Side-chain replacements in a minibinder designed against FmhA

The target was the FmhA protein from Bacilli, possibly a single domain of it.

Target sequence: MQFVNITPEEFEQFTQNNFSHYTQTRVYFDSREQKQGDAHLLGVKNDSGEVLAAGMFTEARALKYFKYFYSQRGPVMDYNNIALVDFYFKSLTTYLKKHNCLYVLLDPYILENIRSADGEILKSFDNRTLIQTLDKLGYQHQGYSVGYSQTSQIRWHSVLDLTNKTPNQLLKEMDYQTRRNIKRTEEMGC

Starting binder sequence: NAFLDSPLFDPDDPEDVELRARAKAIIAANPGYTAIFAFVRFDDDGEERVTVLVRNDQGRILRLTN

Structure prediction before any mutation:
């Protein structure tokens, strides 16, 4: 398996063939790129080049050179495939560290309960192994929300501390990244 | 607040001074939350917005925008 930036076409094909929320679609990516140009399409491919997981992540700059990342209702994958989840999120952490990410938030579309209109639980899902896997990777489970409909959904609002550093240590890292980012920006013509 | 009063905000950088001030105003308008991060984003109309990541008393992360 390889963690890669995928093309908009690959993202479109994957999200058409797998359940995804409307915020994880080619249309939303194209609209975001037209207006802001701040989106990353991050996927896992098998050895045959087939996309197994994909997510759109948007960045926001903070404190000059540090970034916050958000994947609204993403990333999209089979969350019952723990090996894939482990690989994706390990690889994601490495990618986000290279992009000066201090925090990432994601709320993938994962079900906990399906409820009747009267609030009775009709079906439950066991996400304990998934929660433990993500927690070991630094993606803290934030609980769940009850949707307006007959479903209850797990929401991951993961705050990932990618550095394990105090504010003073982050300031020292920011000074290093400031010099590096200024040079890279000048070279790229930003 | 450990984040908003941290040395991560450069007092000589006007953008950092403004971000801290706007984030503090958002927290003052929404008591009971602890700020953990703040950033600038642009909405669909191109207007500059400040978003603050906060933690509530149950440890849940939320976004507050103004």
């Amino acid at each position: 398996m390889q963690f890669v930036n995928i093309t908009p076409e690959e993202f479109e094909q994957f999200t058409q063939n797998n359940f995804s929320h409307y915020t994880q679609t080619r249309v939303y990516f194209d609209s975001r790129e037209q207006k802001q140009g701040d989106a990353h399409l991050l996927g896992v491919k098998n050895d045959s080049g087939e996309v197994l997981a994909a997510g759109m992540f948007t960045e926001a700059r903070a404190l000059k050179y540090f970034k916050y990342f958000y994947s609204q209702r993403g990333p999209v994958m089979d969350y019952n495939n723990i090996a894939l989840v482990d690989f994706y999120f390990k690889s994601l952490t490495t990618y986000l560290k290279k992009h000066n990410c201090l925090y990432v938030l994601l709320d993938p579309y994962i079900l906990e309960n399906i409820r009747s209109a009267d609030g009775e639980i009709l079906k439950s899902f066991d996400n304990r192994t998934l929660i433990q896997t993500l927690d070991k990777l630094g993606y803290q489970h934030q609980g769940y929300s009850v949707g307006y409909s007959q479903t209850s959904q797990i929401r991951w609002h993961s705050v990932l501390d990618l550095t394990n550093k105090t504010p003073n240590q982050l300031l020292k890292e920011m000074d290093y990244q400031t010099r590096r980012n200024i040079k890279r920006t000048e070279e790229m013509g930003c | 607040n450990a984040f908003l009063d941290s040395p991560l905000f450069d007092p000589d950088d006007p953008e950092d001074v403004e971000l801290r001030a706007r984030a503090k105003a958002i927290i003052a308008a929404n008591p009971g939350y602890t700020a953990i991060f703040a950033f600038v984003r642009f909405d669909d109309d191109g207007e500059e917005r400040v978003t603050v990541l906060v933690r509530n008393d149950q440890g849940r992360i939320l976004r507050l925008t103004n």

All structures and effects described here are computed predictions, with no experimental measurement behind them.

Round 1 introduced Phe3Leu, Phe39Tyr and Asp44Trp into the binder, and predicted affinity fell. Neither this variant nor the starting design could be placed reliably on the target, so no contact explained the difference. The starting design remained the running best.

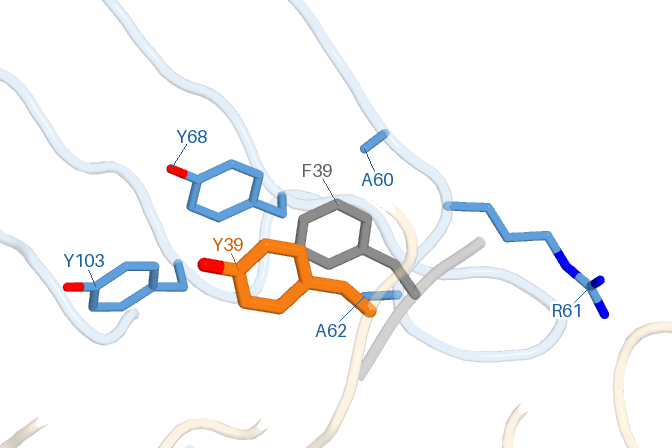
Binder Phe39Tyr is shown with target Ala60, Ala62 and Tyr68, with the old side chain in gray, the new one in orange and target residues in blue. In every panel, a dashed line is a polar contact in that particular model; only those that persist from model to model count as bonds in the text.

In round 2, Val40Tyr and Leu53Phe were together predicted to be neutral. Aromatic rings in the binder's first and second strands left its placement uncertain, and neither was kept.

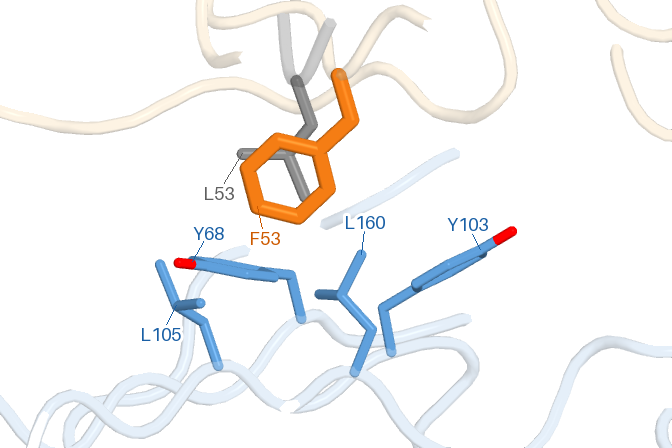
Binder Leu53Phe is shown with target Tyr68, Tyr103 and Leu105.

Round 3 paired Glu15Arg with Phe37Ile and was expected to enhance affinity. A well-defined complex emerged: Arg15, in the binder's first helix, lay against target Arg61 despite their like charges, and Ile37, in the first strand, met target Ala62, Tyr68, Leu102 and Tyr103. A compact aliphatic group may suit this largely hydrophobic patch better than a ring, although neither replacement was tested alone. Both entered the running best.

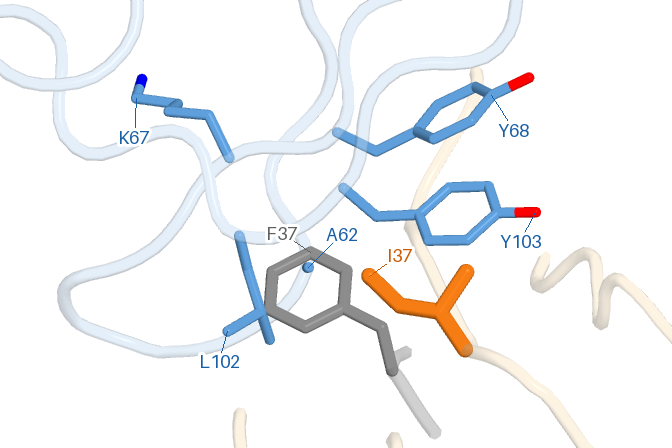
Binder Phe37Ile is shown with target Ala62, Tyr68, Leu102 and Tyr103.

Leu19Ile, Val40Leu and Arg55Glu, in round 4, left predicted affinity about the same. Binder residue 40 kept its backbone hydrogen bond to target Arg61. The binder shifted, however: helix residue 19 drew away from target Ala62, and strand residues 55 and 42 lost hydrogen bonds to target Gln142 and Gln36, respectively. Why these losses cost so little was unclear, and the replacements were not retained.

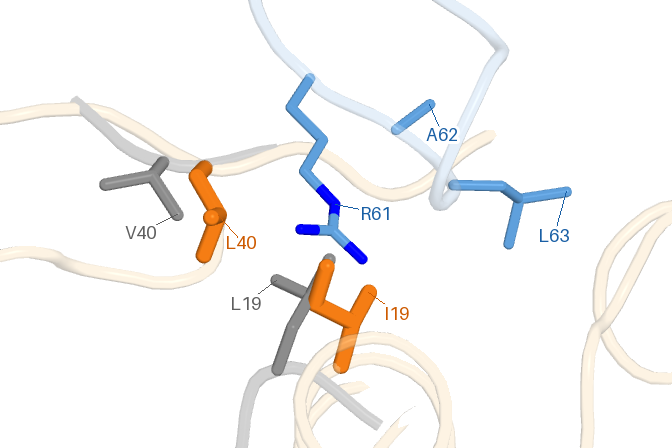
Binder Val40Leu and Leu19Ile are shown with target Arg61, Ala62 and Leu63.

Round 5 combined Phe42Asn, Arg55His and Arg63Asn, which were predicted to be strongly deleterious. These binder strand positions had provided a backbone hydrogen bond to target Gln36, a hydrogen bond to target Gln142 and packing against target Tyr70. The variant had no dependable binding mode and was discarded, with no single replacement identifiable as the cause.

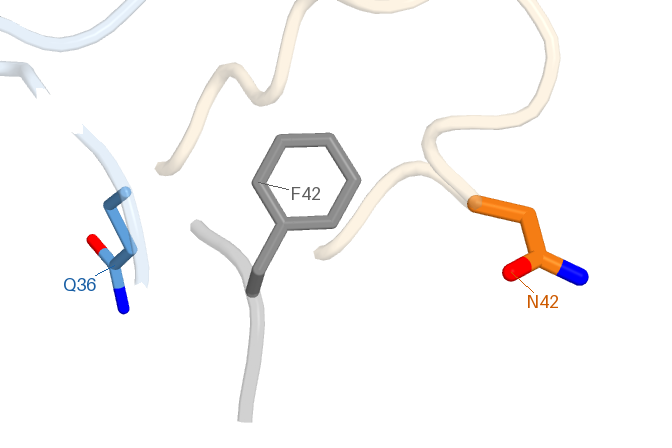
Binder Phe42Asn is shown near target Gln36, overlaid on the earlier complex.

With Phe39Gly, Phe42Arg and Arg63Leu in round 6, predicted affinity fell. Binder Phe39 had covered target Ala60, Ala62 and Tyr68, whereas glycine only grazed that area. In the shifted complex, binder Arg42 contacted target Arg32 and Gln36, residue 63 moved from target Tyr70 to Tyr68, and binder Asp10 lost its salt bridge to target Lys64. Removal of the Phe39 ring plausibly contributed, but was not isolated. The running best stood.

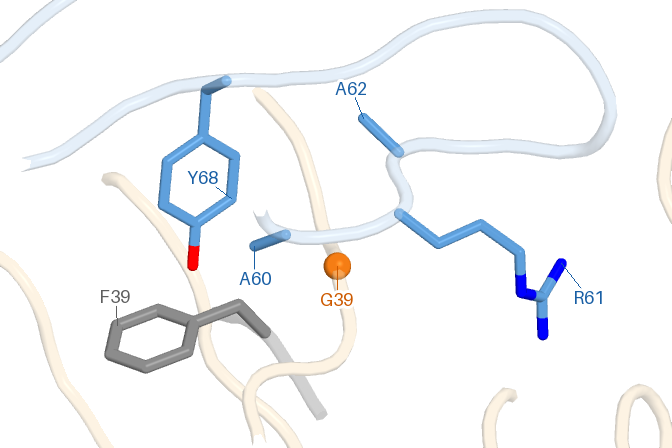
Binder Phe39Gly is shown with target Ala60, Arg61, Ala62 and Tyr68.

Round 7 made the single replacement Val40Ser, and predicted affinity rose sharply. Serine formed the same backbone hydrogen bond to target Arg61 as valine had, so its own contacts did not explain the gain. Elsewhere, binder Phe3 reached target Ala62 and Leu102 and binder Arg41 reached target Ala60, while some packing against target Leu63 and Tyr68 disappeared. A small polar side chain may have let the first strand settle more favorably. Ser40 was carried forward.

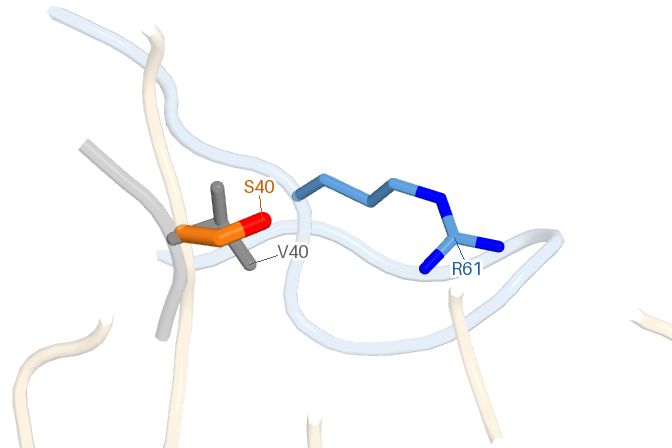
Binder Val40Ser is shown with target Arg61.

Ala2Pro and Ile61Met were predicted to be neutral in round 8. Binder loop residue 2 had no persistent contact in either form, and methionine in the third strand rested on target Gln142 as isoleucine had. Binder Asp44 lost its packing against target Lys35. Neither replacement was adopted.

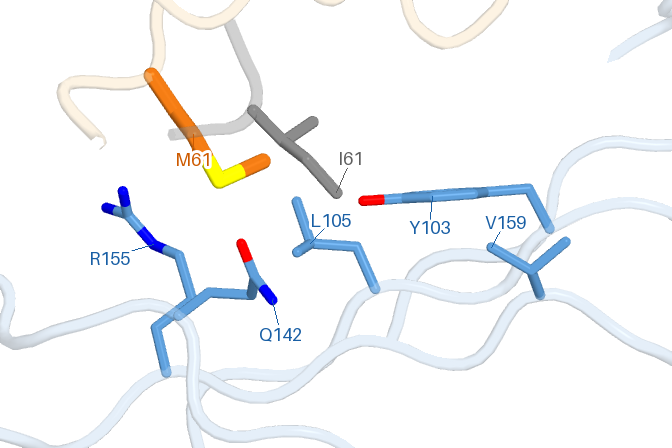
Binder Ile61Met is shown with target Tyr103, Leu105 and Gln142.

In round 9, Arg60Val was expected to reduce affinity greatly. Neither side chain at this third-strand position engaged the target consistently, yet binder Phe3, Asp10 and Asp44 lost packing against target Ala62, Lys64 and Lys35, respectively. The effect was presumably indirect, and Arg60 stayed.

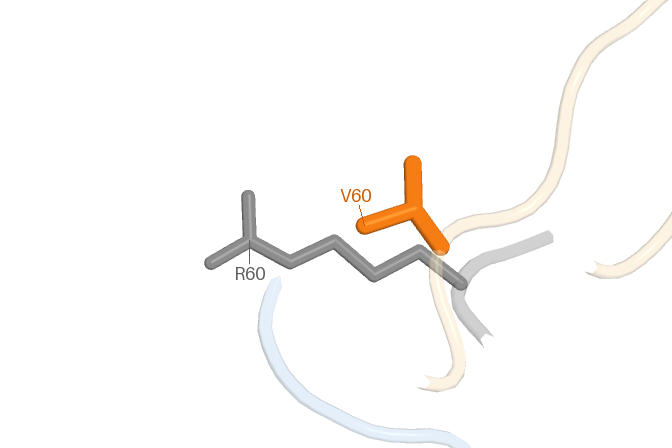
Binder Arg60Val is shown, with no target residue near enough to draw.

Round 10 tested Leu8Met, Leu53Ile and Ile61Val, and predicted affinity fell steeply. Binder loop residue 8 still met target Phe66 but exchanged target Leu170 for Leu102. In the binder's strands, residue 53 kept target Tyr103 but lost Tyr68, and the shorter Val61 only brushed target Gln142. Binder Phe3 also left target Ala62 and Leu102. The set was rejected; its result suggested that shape mattered even among hydrophobic side chains.

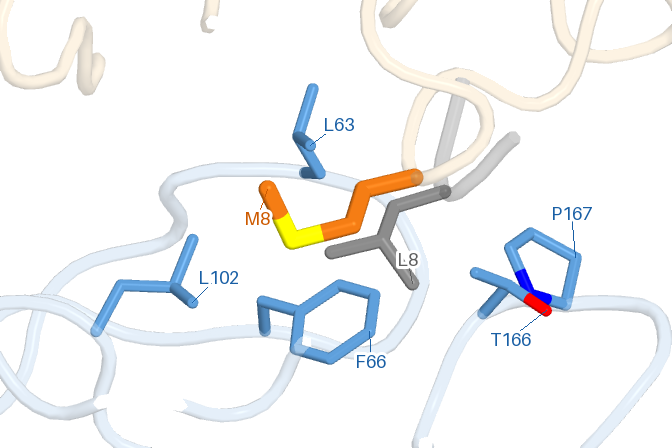
Binder Leu8Met is shown in an overlay with target Leu63, Phe66 and Leu102.

Lys24Arg, in round 11, was predicted to be deleterious. This helix position kept its charge and had no lasting target contact before or after. Small packing changes elsewhere, including the separation of binder Phe3 from target Ala62, offered no direct explanation. Lys24 was retained.

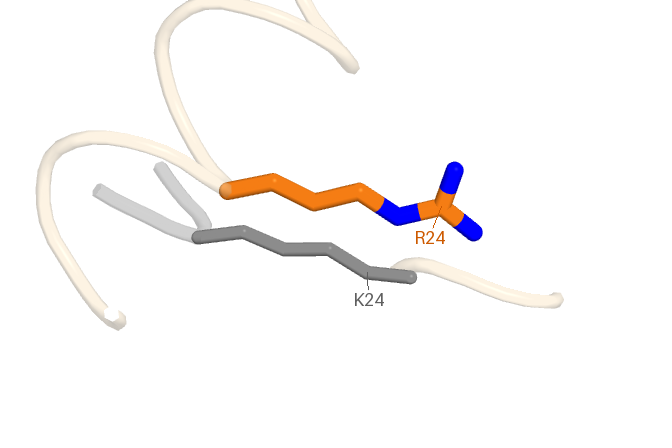
Binder Lys24Arg is shown, with no target residue within drawing range.

Round 12 brought Arg15Met, which was expected to reduce affinity. Methionine still lay against target Arg61 and removed the close approach of like charges, so simple electrostatics did not account for the result. Arginine's flat guanidinium group may stack on its counterpart or interact with nearby acidic binder residues. Arg15 remained in the running best.

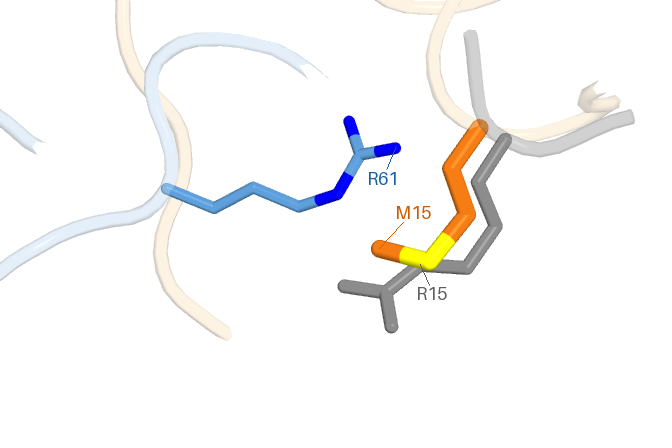
Binder Arg15Met is shown with target Arg61.

After Asp16Asn in round 13, predicted affinity fell markedly. From the binder's first helix, Asp16 had formed a salt bridge with target Arg61, packed against target Leu63 and Lys64, and hydrogen-bonded to the backbone of the latter. With asparagine, similar in size but uncharged, the complex could no longer be modelled with confidence. The negative charge therefore appeared important, and Asp16 was kept.

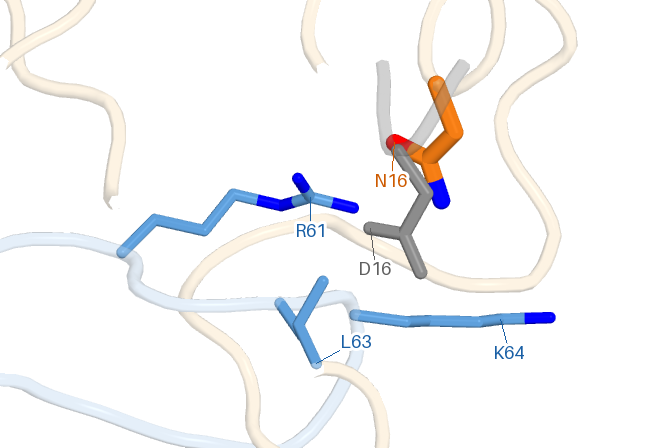
Binder Asp16Asn is shown with target Arg61, Leu63 and Lys64, overlaid on the earlier complex.

In round 14, Arg41Lys made little difference to predicted affinity. Both first-strand side chains touched target Ala60 and sat near the like-charged target Arg32. Lysine added a salt bridge to target Asp38, perhaps offset by lost packing between binder Asp44 and target Lys35. The running best was unchanged.

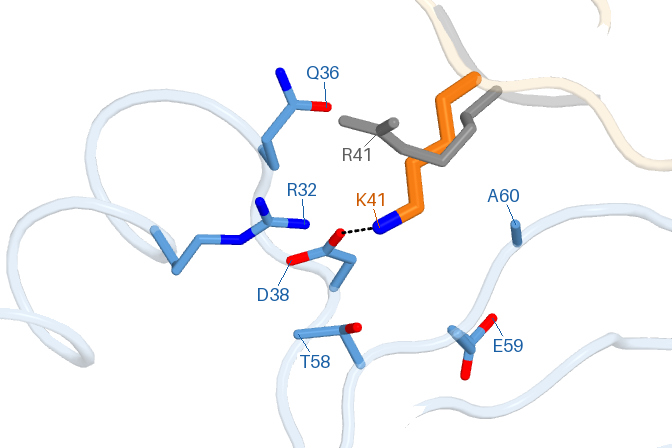
Binder Arg41Lys is shown with target Arg32, Asp38 and Ala60.

Arg63Tyr was predicted to be highly deleterious in round 15. The third-strand arginine had both packed against and hydrogen-bonded to target Tyr70, whereas the variant could not be positioned reliably. Tyrosine's large, rigid ring may have fitted poorly there, and it was dropped.

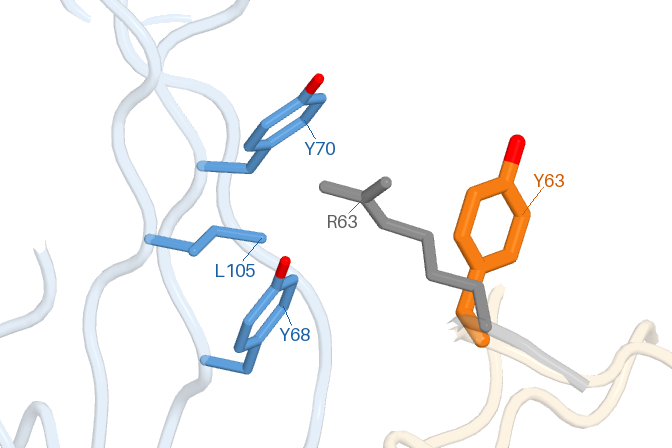
Binder Arg63Tyr is shown with target Tyr68, Tyr70 and Leu105, overlaid on the earlier complex.

Round 16 joined Pro7Lys with Arg15Lys, a pair expected to reduce affinity substantially. Binder Pro7, in a loop, had rested on target Pro167, and Arg15 on target Arg61. The binder shifted and neither lysine held a stable contact, hinting that positive charge alone was insufficient at position 15, though the two effects were inseparable. Both were discarded.

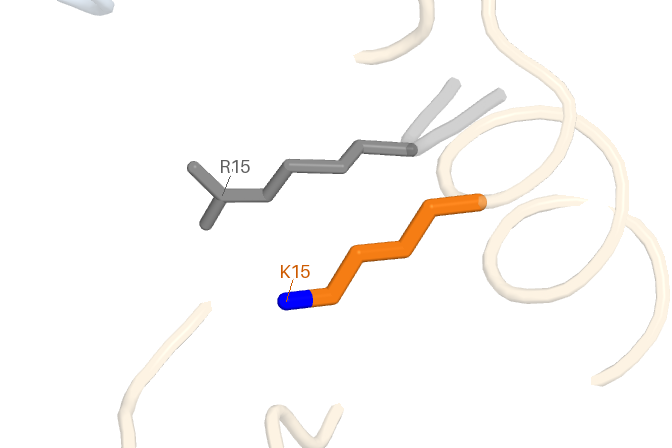
Binder Arg15Lys is shown in an overlay, with no target residue near enough to draw.

Round 17 made the replacement Asp44Thr, and predicted affinity fell considerably. The binder's loop aspartate had packed against target Lys35 and formed a salt bridge with it, while threonine only skimmed target Tyr22, Tyr28 and Gln72. Loss of the charge pair was the likely cause, and Asp44 stayed.

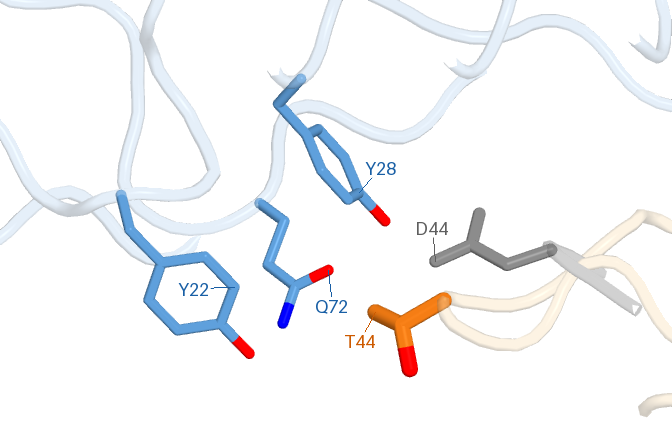
Binder Asp44Thr is shown in an overlay with target Tyr22, Tyr28 and Gln72.

In round 18, Ile61Met, Leu62Phe and Arg63His were predicted to be beneficial. As the binder shifted, third-strand residue 61 moved from target Gln142 to Leu105, and His63 stayed against target Tyr70 while hydrogen-bonding to target Tyr68 instead. Binder residue 62 still had no persistent contact. Binder Ile37 regained target Tyr68 as Leu53 lost it. Ile61Met had been part of a neutral pair in round 8, so the gain may have required its neighbors, but none could be credited individually. All three were kept.

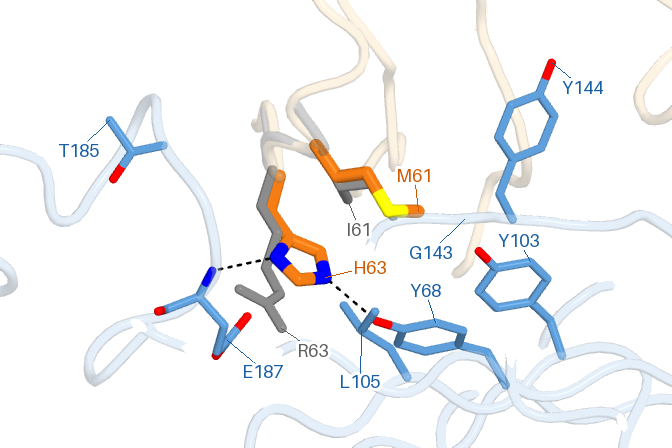
Binder Ile61Met and Arg63His are shown in an overlay with target Tyr68, Tyr103 and Leu105.

The round 18 design was the best overall, carrying Glu15Arg, Phe37Ile, Val40Ser, Ile61Met, Leu62Phe and Arg63His. Its interface was modelled with confidence, and its predicted affinity was far above that of the starting design.

Final binder sequence: NAFLDSPLFDPDDPRDVELRARAKAIIAANPGYTAIIAFSRFDDDGEERVTVLVRNDQGRMFHLTN

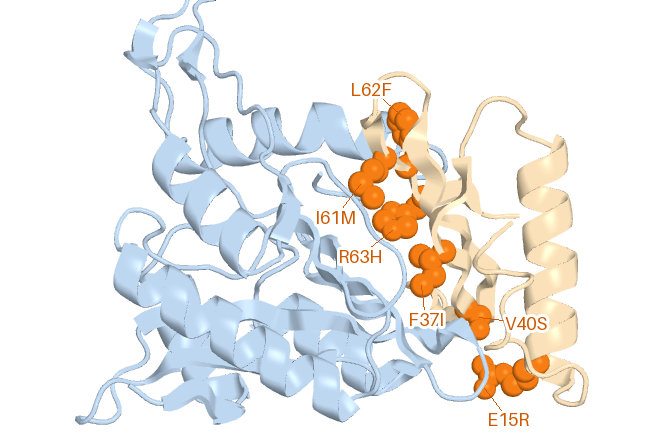
The whole final complex is shown with the target in pale blue, the binder in pale orange and side chains that differ from the start as orange spheres.

Overall, the predictions favored acidic binder residues facing the target's basic ones: Asp10, Asp13 and especially Asp16 around target Arg61 and Lys64, and Asp44 near target Lys35 or, in the final complex, Arg32. Position 15 was an exception, where arginine was preferred beside target Arg61. Along the binder's first strand, they favored a small serine at position 40, paired with the backbone of target Arg61, and backbone hydrogen bonds from residues 42 and 43 to target Gln36.

The predictions also favored hydrophobic binder side chains, notably Phe3, Leu8, Ile37, Phe39, Leu53 and Met61, over the target surface formed by Ala62, Phe66, Tyr68, Leu102, Tyr103 and Leu105, with histidine or arginine at binder position 63 hydrogen-bonding to a target tyrosine. In the binder, they disfavored neutralizing Asp16 or Asp44, placing tyrosine at position 63 and, less certainly, shrinking Phe39. Even away from the interface, valine in place of Arg60 and arginine in place of Lys24 were predicted to reduce affinity.